A nanobody against a bacterial anti-sigma factor antagonist: worked problems

The target is an anti-sigma factor antagonist from Clostridia, possibly one domain of a longer protein. Proteins of this family bind anti-sigma factors and so help free sigma factors to switch on genes.

Target sequence: MPVTIETNGSTMTARLSGELDHHHTQKLREEIDRSVQKERPARLALDFSGVEFMDSSGIGLVLGRYRMMQELNGKLVLRAMPPHIRRVMRVAGIGSLEIEEESCV

The site is mostly helical. One stretch, G60 to E71, offers leucine L63, small glycines G60 and G64, aromatic Y66, basic R65 and R67, and acidic E71. Beside it lie R29 on another helix and the segment from A92 to E98, with S96, L97 and acidic E98.

The binder is a nanobody, a single antibody domain that binds through three loops, CDR1 to CDR3. Its residues are numbered straight along the chain.

Starting binder sequence: EVQLVESGGGLVQAGGSLRLSCAASGSTSDFFLMRWYRQAPGKQRELVASITDRGNTFYVDSVKGRFTISRDNAENTLYLQMNSLKPEDTAVYYCWDFAYSSSDEIYWGQGTQVTVSS

Backbone model:
């Protein structure tokens, strides 16, 4: 599953699409992490506008990127979550981490 | 392979206390986030409390002020001190760990039964 990564100023945006499941998340994680390590952005935004489905593997992707940005003293932002994805995040307890959200749809 | 083993459950009268423990075996991973969940009969499993490796905690409203989550990072052990227990706290309590360092893995324990009698 392809991911589109763009940097604008100090913010890197990773645009996710399709299904975020155990079959697809490994490659996404590797590409995002490689770009973050290279550019060390102040903010990493995960854009969910193109995401159709997400399970526990997708939750792991979010948690891992949150931890990674903490190590870099940066921030993770969750952007443009469709209502279904927002519900999956809420059920998975992502709100307990108070991760910044942007409602850009 | 990581295995999570809960202990400390049992039968207690309302108003009583229990301390749950969860030991992680076989792990050299960085457990970023550790949580307790519970599942009462006929209900969905729900989050109870969480703690990060930096010590930041979260509690659901129904347990705030009564439950305290803590962890021993050197031993990769998670605790839940449960005070002022109520019959509605009766559930199977599950340990949950997220390991960041290798593959973003989530681990669940087998559960320990807590029963609070009125």
């Amino acid at each position: 599953m392809p991911v589109t990564i763009e940097t604008n100023g100090s913010t890197m945006t990773a645009r996710l699409s399709g299904e975020l499941d155990h079959h697809h998340t490994q490659k996404l994680r590797e590409e995002i992490d490689r770009s973050v390590q290279k550019e060390r952005p102040a903010r990493l935004a995960l854009d969910f506008s193109g995401v159709e489905f997400m399970d526990s593997s997708g939750i792991g992707l979010v948690l891992g990127r949150y931890r990674m940005m903490q190590e870099l003293n940066g921030k993770l932002v969750l952007r443009a979550m469709p209502p279904h994805i927002r519900r999956v995040m809420r059920v998975a307890g992502i709100g307990s981490l108070e991760i910044e959200e942007e409602s850009c749809v | 392979e990581v295995q999570l083993v809960e202990s400390g459950g049992g039968l207690v009268q309302a108003g009583g206390s229990l301390r749950l423990s969860c030991a992680a075996s076989g792990s050299t991973s960085d457990f970023f986030l550790m949580r307790w969940y519970r599942q009462a009969p006929g209900k969905q499993r729900e989050l109870v409390a969480s703690i990060t490796d930096r010590g930041n905690t979260f509690y659901v409203d129904s347990v705030k002020g009564r439950f305290t989550i803590s962890r021993d990072n050197a031993e990769n052990t998670l605790y839940l001190q449960m005070n002022s227990l109520k019959p509605e706290d009766t559930a199977v309590y599950y340990c949950w760990d997220f390991a960041y360092s290798s593959s973003d893995e989530i681990y669940w324990g087998q559960g320990t039964q807590v029963t609070v009698s009125s």

In the starting model, binder D30 and D53 pair with target R67, and binder D104 pairs with target R29 and R65. Binder W96, F98 and Y100 cover the helix around L63, G64 and M68, binder F58 rests on target S96, and binder R35 hydrogen-bonds to the A92–S96 segment. Every structure and every binding effect below is computed from models; none has been tested in the laboratory.

Each variant is built on the current lead, which at first is the starting design.

Problem: Binder F58, in CDR2, lies against target S96. Characterise the binding outcome of F58Y.

Solution: Unchanged binding is predicted, and the lead stays as it is. Y58 keeps the contact with target S96. Tyrosine is also a flat aromatic, which probably explains why so little changes.

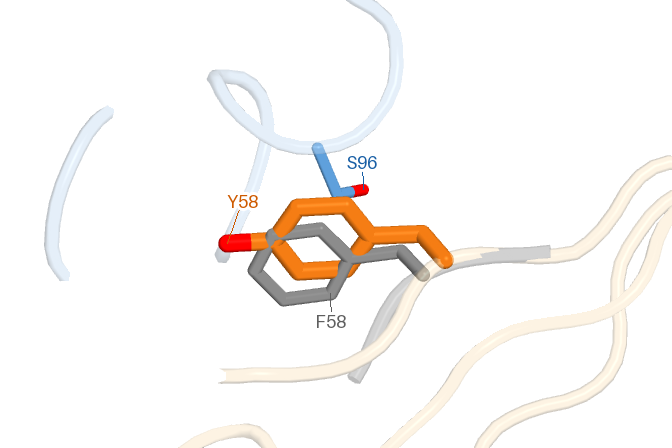
F58Y beside target S96, with the old side chain in gray, the new one in orange and the target's residues in blue. These views use one predicted model apiece and draw its polar contacts as dashes; only those that persist from model to model count as bonds in the text.

Problem: Binder F32, in CDR1, covers target Y66 and R67, while T52, in CDR2, only grazes target L97. What verdict would you give F32Y with T52V for binding the target?

Solution: Unfavourable; predicted binding goes down, and the lead stays. Both new residues keep their old contacts, but binder Y100 loses its hold on target M68. That loss may contribute, though the contacts don't show which substitution is responsible.

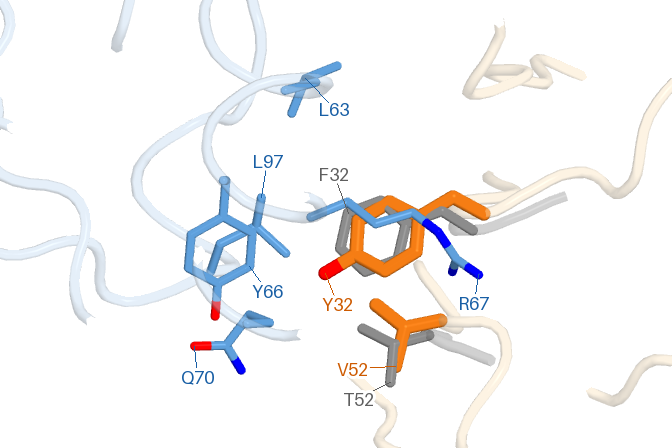
F32Y and T52V near target L63, Y66, R67, Q70 and L97.

Problem: In CDR3, binder Y100 lies over target G64, R67 and M68, and D104 pairs with target R29 and R65. I would like to ask, if you don't mind, whether Y100Q with D104W is bad news for the binding of the binder.

Solution: Yes, the prediction is bad news, and the lead stays. Q100 makes no lasting contact. W104 reaches target R67 and its backbone hydrogen-bonds to R29, but it has no charge to pair with the arginines. Binder E105 gains a salt bridge with R29, while D53 loses its own with R67. The lost aromatic and the lost acid may both matter; the pair can't be separated.

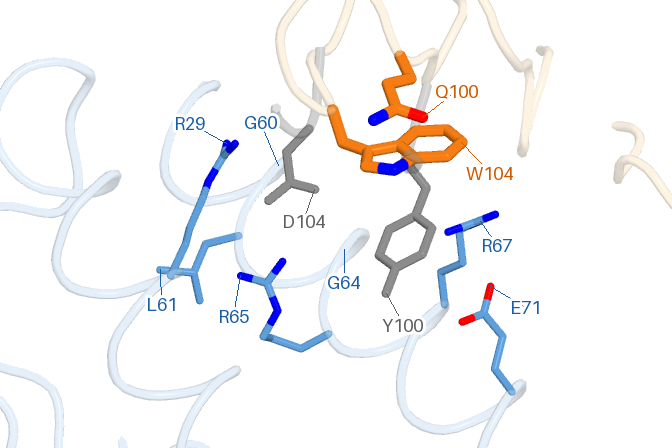
Y100Q and D104W near target R29, G60, L61, G64, R65, R67 and E71.

Problem: Binder N56, in CDR2, touches nothing steadily. Characterise the binding outcome of N56R.

Solution: Unchanged binding is expected, so the lead stays. R56 comes near target Y66, S96, L97 and E98 without settling on any of them. Meanwhile binder R54 now sits close to target R67, and the two like charges may offset any small gain.

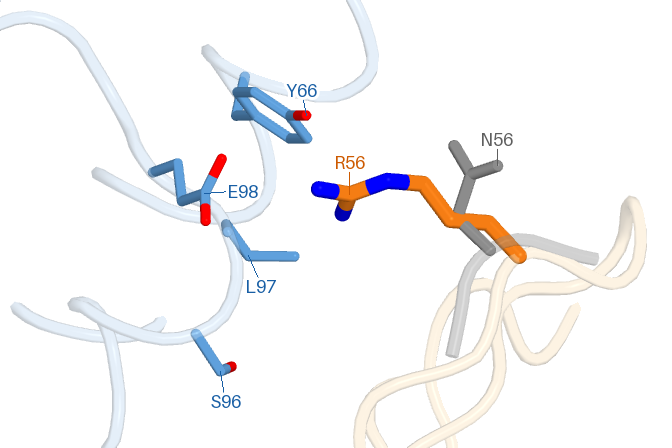
N56R near target Y66, S96, L97 and E98.

Problem: Binder W96, in CDR3, covers target L63, and D104 holds its two arginines. What verdict would you give W96F with D104V for binding the target?

Solution: Strongly unfavourable; predicted binding drops a long way, and the lead stays. The model no longer places the binder reliably, so there are no new contacts to read. Valine can't form D104's salt bridges, which is a likely part of the loss, but the share due to W96F is unknown.

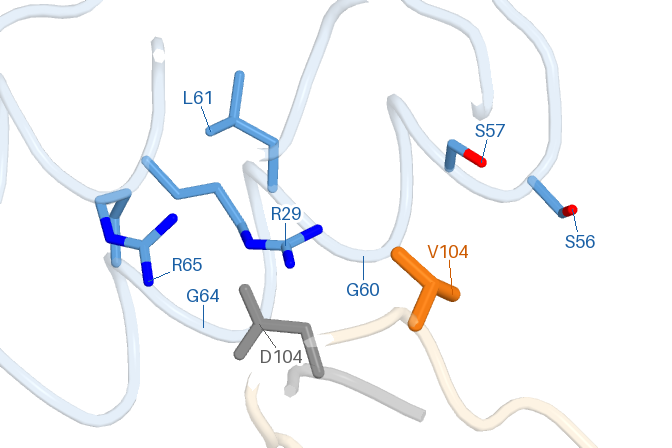
D104V near target R29, S56, S57, G60, L61, G64 and R65.

Problem: Binder S50, in CDR2, just reaches target S96. I would like to ask, if you don't mind, whether S50D is bad news for the binding of the binder.

Solution: No, it's good news by prediction, and S50D joins the lead. D50 hydrogen-bonds to target S96, where serine made only a glancing contact. This new polar bond probably outweighs a looser fit of D104 against target R29; D104's salt bridges remain.

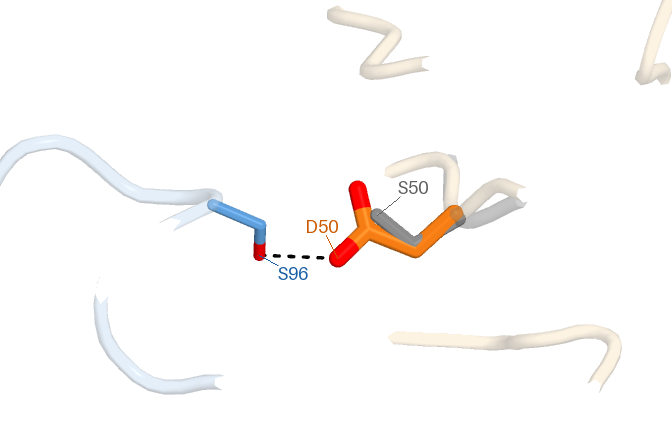
S50D beside target S96.

Problem: Binder D53, in CDR2, forms a salt bridge with target R67. Characterise the binding outcome of D53E.

Solution: Impaired binding is predicted, and the lead stays. E53 keeps the salt bridge, but its longer side chain also lies close to target E71. Repulsion between the two acids is a plausible reason.

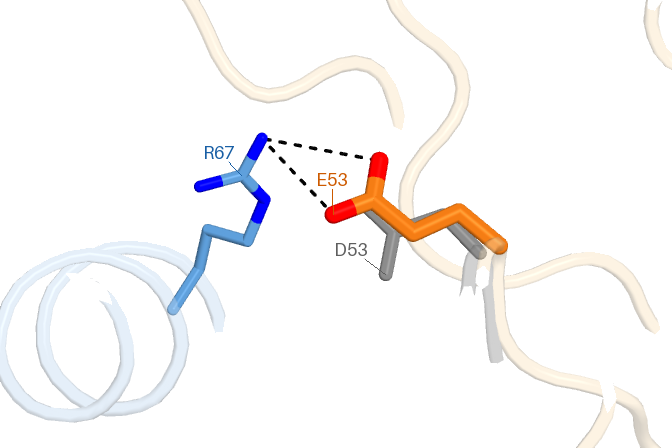
D53E beside target R67.

Problem: Binder S102, in CDR3, hydrogen-bonds to target R29 through its backbone, and nearby I106 grazes target S56 and I59. What verdict would you give S102R with I106D for binding the target?

Solution: Unfavourable; predicted binding goes down, and the lead stays. Neither new residue holds a steady contact, and the S102 backbone bond is gone. Binder R35 also loses its hydrogen bond to target S96, and D30 ends up near the like-charged E71. Bulk and charge at 102 may disturb the loop, but I106D could be to blame as well.

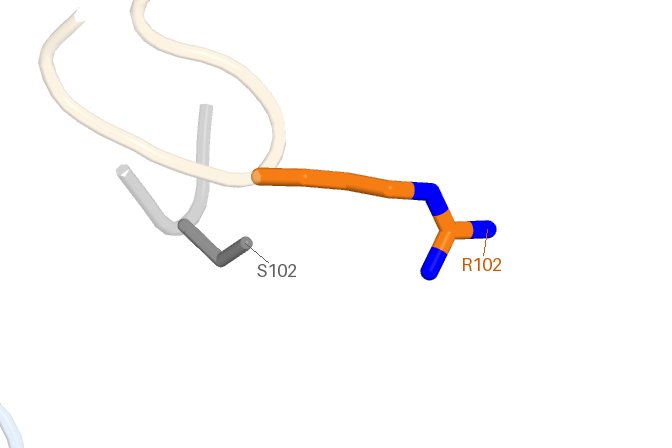
S102R, with no target residue close enough to be drawn.

Problem: Two CDR2 residues change together: R54, which brushes target Q70, and F58, which rests on target S96. I would like to ask, if you don't mind, whether R54S with F58S is bad news for the binding of the binder.

Solution: Yes, bad news is predicted, and the lead stays. S54 reaches nothing, and S58 only skims target S96. Binder D104 regains its contact with target R29, which evidently isn't enough. Losing the large aromatic at 58 is a likely cause, though R54S may add to it.

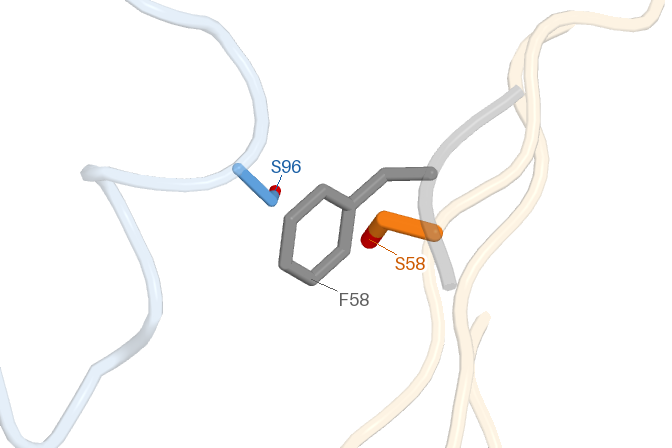
F58S beside target S96.

Problem: Binder L33, in CDR1, sits against target L97, and S102 still makes its backbone bond to target R29. Characterise the binding outcome of L33F with S102K.

Solution: Severely impaired binding is predicted, and the lead stays. F33 actually gains, covering target L63 as well as L97, and binder Y37 picks up a hydrogen bond to the backbone of target A92. K102 loses the bond to R29. That alone hardly accounts for so large a drop, and the contacts don't explain the rest.

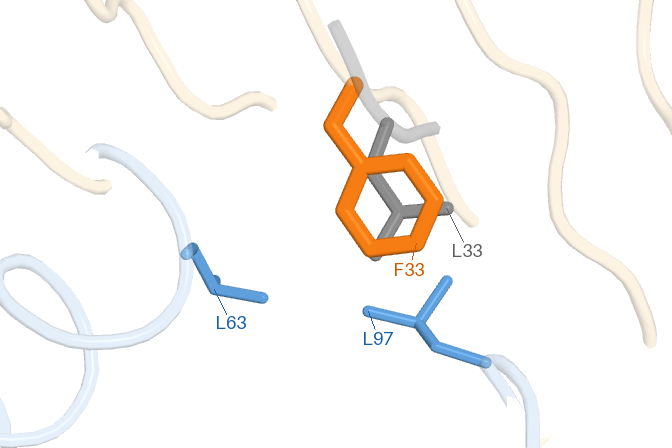
L33F near target L63 and L97.

Problem: Binder F31, in CDR1, and N56, in CDR2, both lack steady contacts in the current lead, which now carries D50. What verdict would you give F31I with N56R for binding the target?

Solution: Favourable; predicted binding goes up, and both substitutions join the lead. R56 now forms a salt bridge with target E98, hydrogen-bonds to the backbone of S96 and lies along L97. Opposite charges meeting at E98 probably help. I31 touches nothing, but its share remains open, since N56R alone was neutral in the starting design.

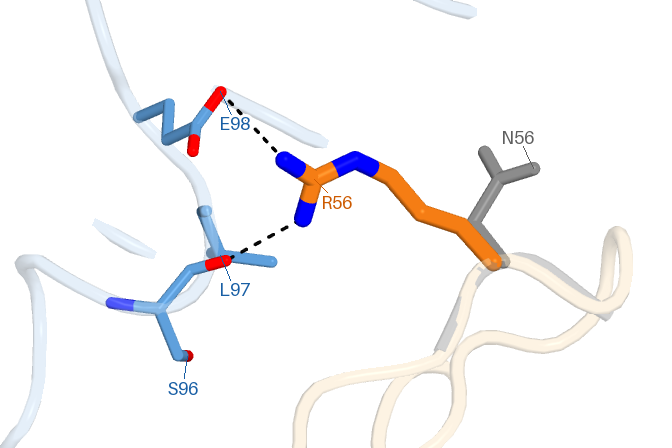
N56R near target S96, L97 and E98.

Problem: Binder T52 grazes target L97, and S102 bonds to target R29 through its backbone. I would like to ask, if you don't mind, whether T52L with S102T is bad news for the binding of the binder.

Solution: No, neither good nor bad by prediction, and the lead stays. T102 keeps the backbone bond, and L52 grazes target Q70 as well as L97. Elsewhere F32 gains Q70 and D104 gains G60, while D53 loses its salt bridge with R67, R56 slips off L97 and Y100 slips off M68. Gains and losses may roughly cancel.

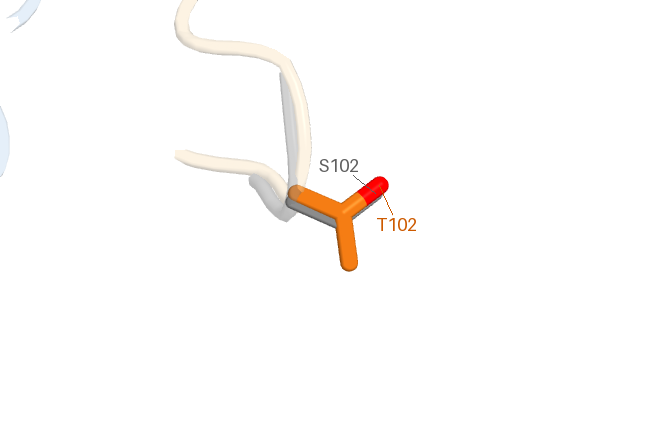
S102T, with no target residue close enough to be drawn.

Problem: Binder F58 rests on target S96, and W96 covers target L63. Characterise the binding outcome of F58Q with W96V.

Solution: Severely impaired binding is predicted, and the lead stays. The model can't settle on a placement, so no contacts can be compared. Both substitutions remove an aromatic ring from the interface, a reasonable suspect, but neither can be blamed alone.

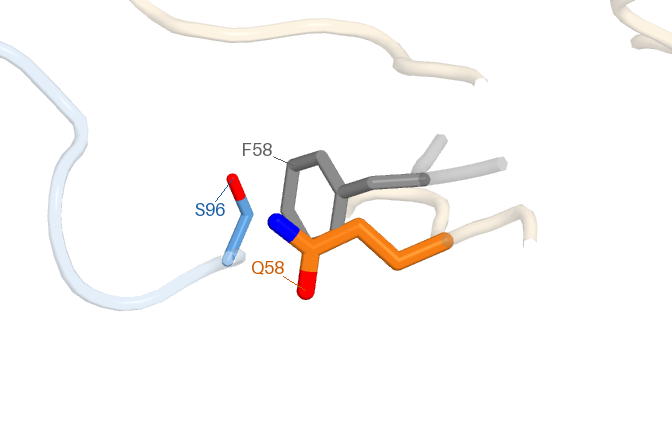
F58Q beside target S96.

Problem: Binder T57, in CDR2, and A99, in CDR3, make no steady contact with the target. What verdict would you give T57I with A99V for binding the target?

Solution: Favourable; predicted binding goes up, and both substitutions join the lead. I57 and V99 still touch nothing. The one change seen is that binder D104 now also meets target G60, which doesn't really explain the gain.

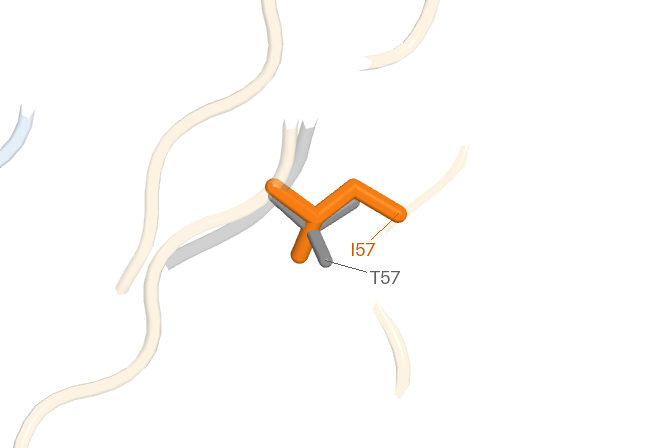
T57I, with no target residue close enough to be drawn.

Problem: In the current lead, binder D50 hydrogen-bonds to target S96, and the S102 backbone bonds to target Q26 and R29. I would like to ask, if you don't mind, whether D50S with S102K is bad news for the binding of the binder.

Solution: Yes, the prediction is bad news, and the lead stays. S50 merely grazes target S96, K102 merely grazes Q26 and R29, and binder R35 loses its bond to S96. L33 gains target L63, too little to compensate. Fewer polar bonds is the likely reason, with the blame shared between the two.

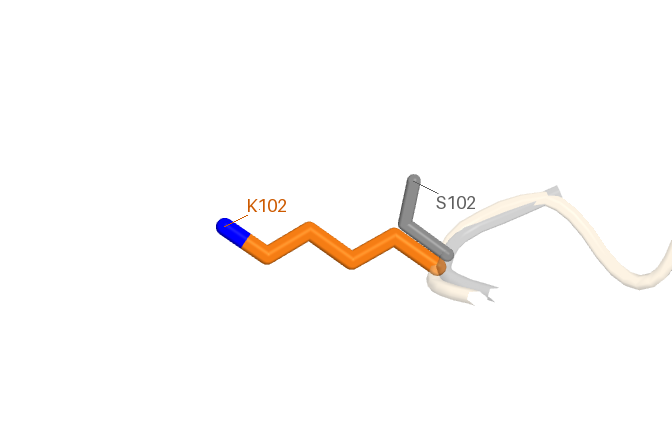
S102K, with no target residue close enough to be drawn.

Problem: Binder R54 now lies along target Q70, and D104 pairs with target R29 and R65 while touching G60. Characterise the binding outcome of R54S with D104N.

Solution: Impaired binding is predicted, and the lead stays. N104 still touches target R29, but asparagine is neutral and both salt bridges vanish, which probably hurts. S54 lets go of Q70, and Y100 lets go of M68, so D104N may not act alone.

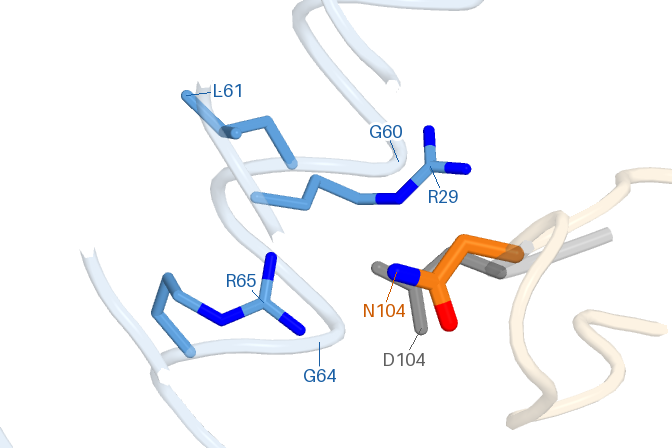
D104N near target R29, G60, L61, G64 and R65.

Problem: Binder F58 still rests on target S96. What verdict would you give F58G, made alone, for binding the target?

Solution: Unfavourable; predicted binding goes down, and the lead stays. G58 has no side chain to reach target S96, and L33's new contact with L97 doesn't make up for it. Here the loss can be assigned to position 58 itself.

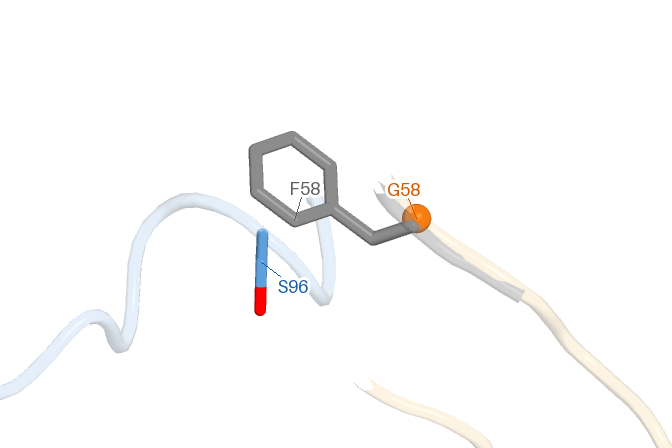
F58G beside target S96.

The last lead is therefore the overall best: the starting design with F31I, S50D, N56R, T57I and A99V. It is predicted to bind far better than the start, and its modelled interface is confident.

Final binder sequence: EVQLVESGGGLVQAGGSLRLSCAASGSTSDIFLMRWYRQAPGKQRELVADITDRGRIFYVDSVKGRFTISRDNAENTLYLQMNSLKPEDTAVYYCWDFVYSSSDEIYWGQGTQVTVSS

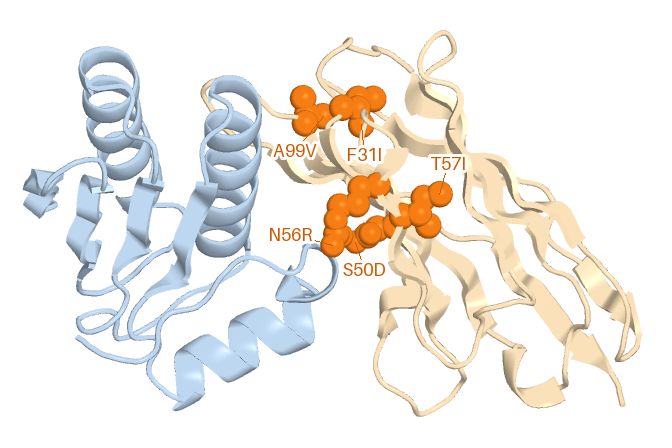
The whole final complex, with the target in pale blue, the binder in pale orange and the side chains that differ from the start as orange spheres.

What does this target want from a binder? The predictions favor an aromatic at 58 against target S96: tyrosine serves as well as phenylalanine, glycine alone is worse, and serine and glutamine fared badly in pairs. They favor an acid at 50 to bond with S96, and aspartate rather than the longer glutamate at 53, facing R67 with E71 nearby.

An acid at 104 suits target R29 and R65. Tryptophan, valine and asparagine there all came with losses, though always alongside another substitution. Arginine at 56 can reach E98, but its benefit appeared only in the later lead and together with F31I. Position 102 seems to want a small residue: threonine was tolerated, while lysine and arginine appeared only in variants that lost. W96 and Y100 are best kept aromatic, a more tentative lesson because they never changed alone.

So the predictions advise against stripping aromatics from the center, neutralizing the acid that faces the arginines, or placing a long basic side chain at 102. The gain from T57I with A99V is a reminder that contacts don't explain everything.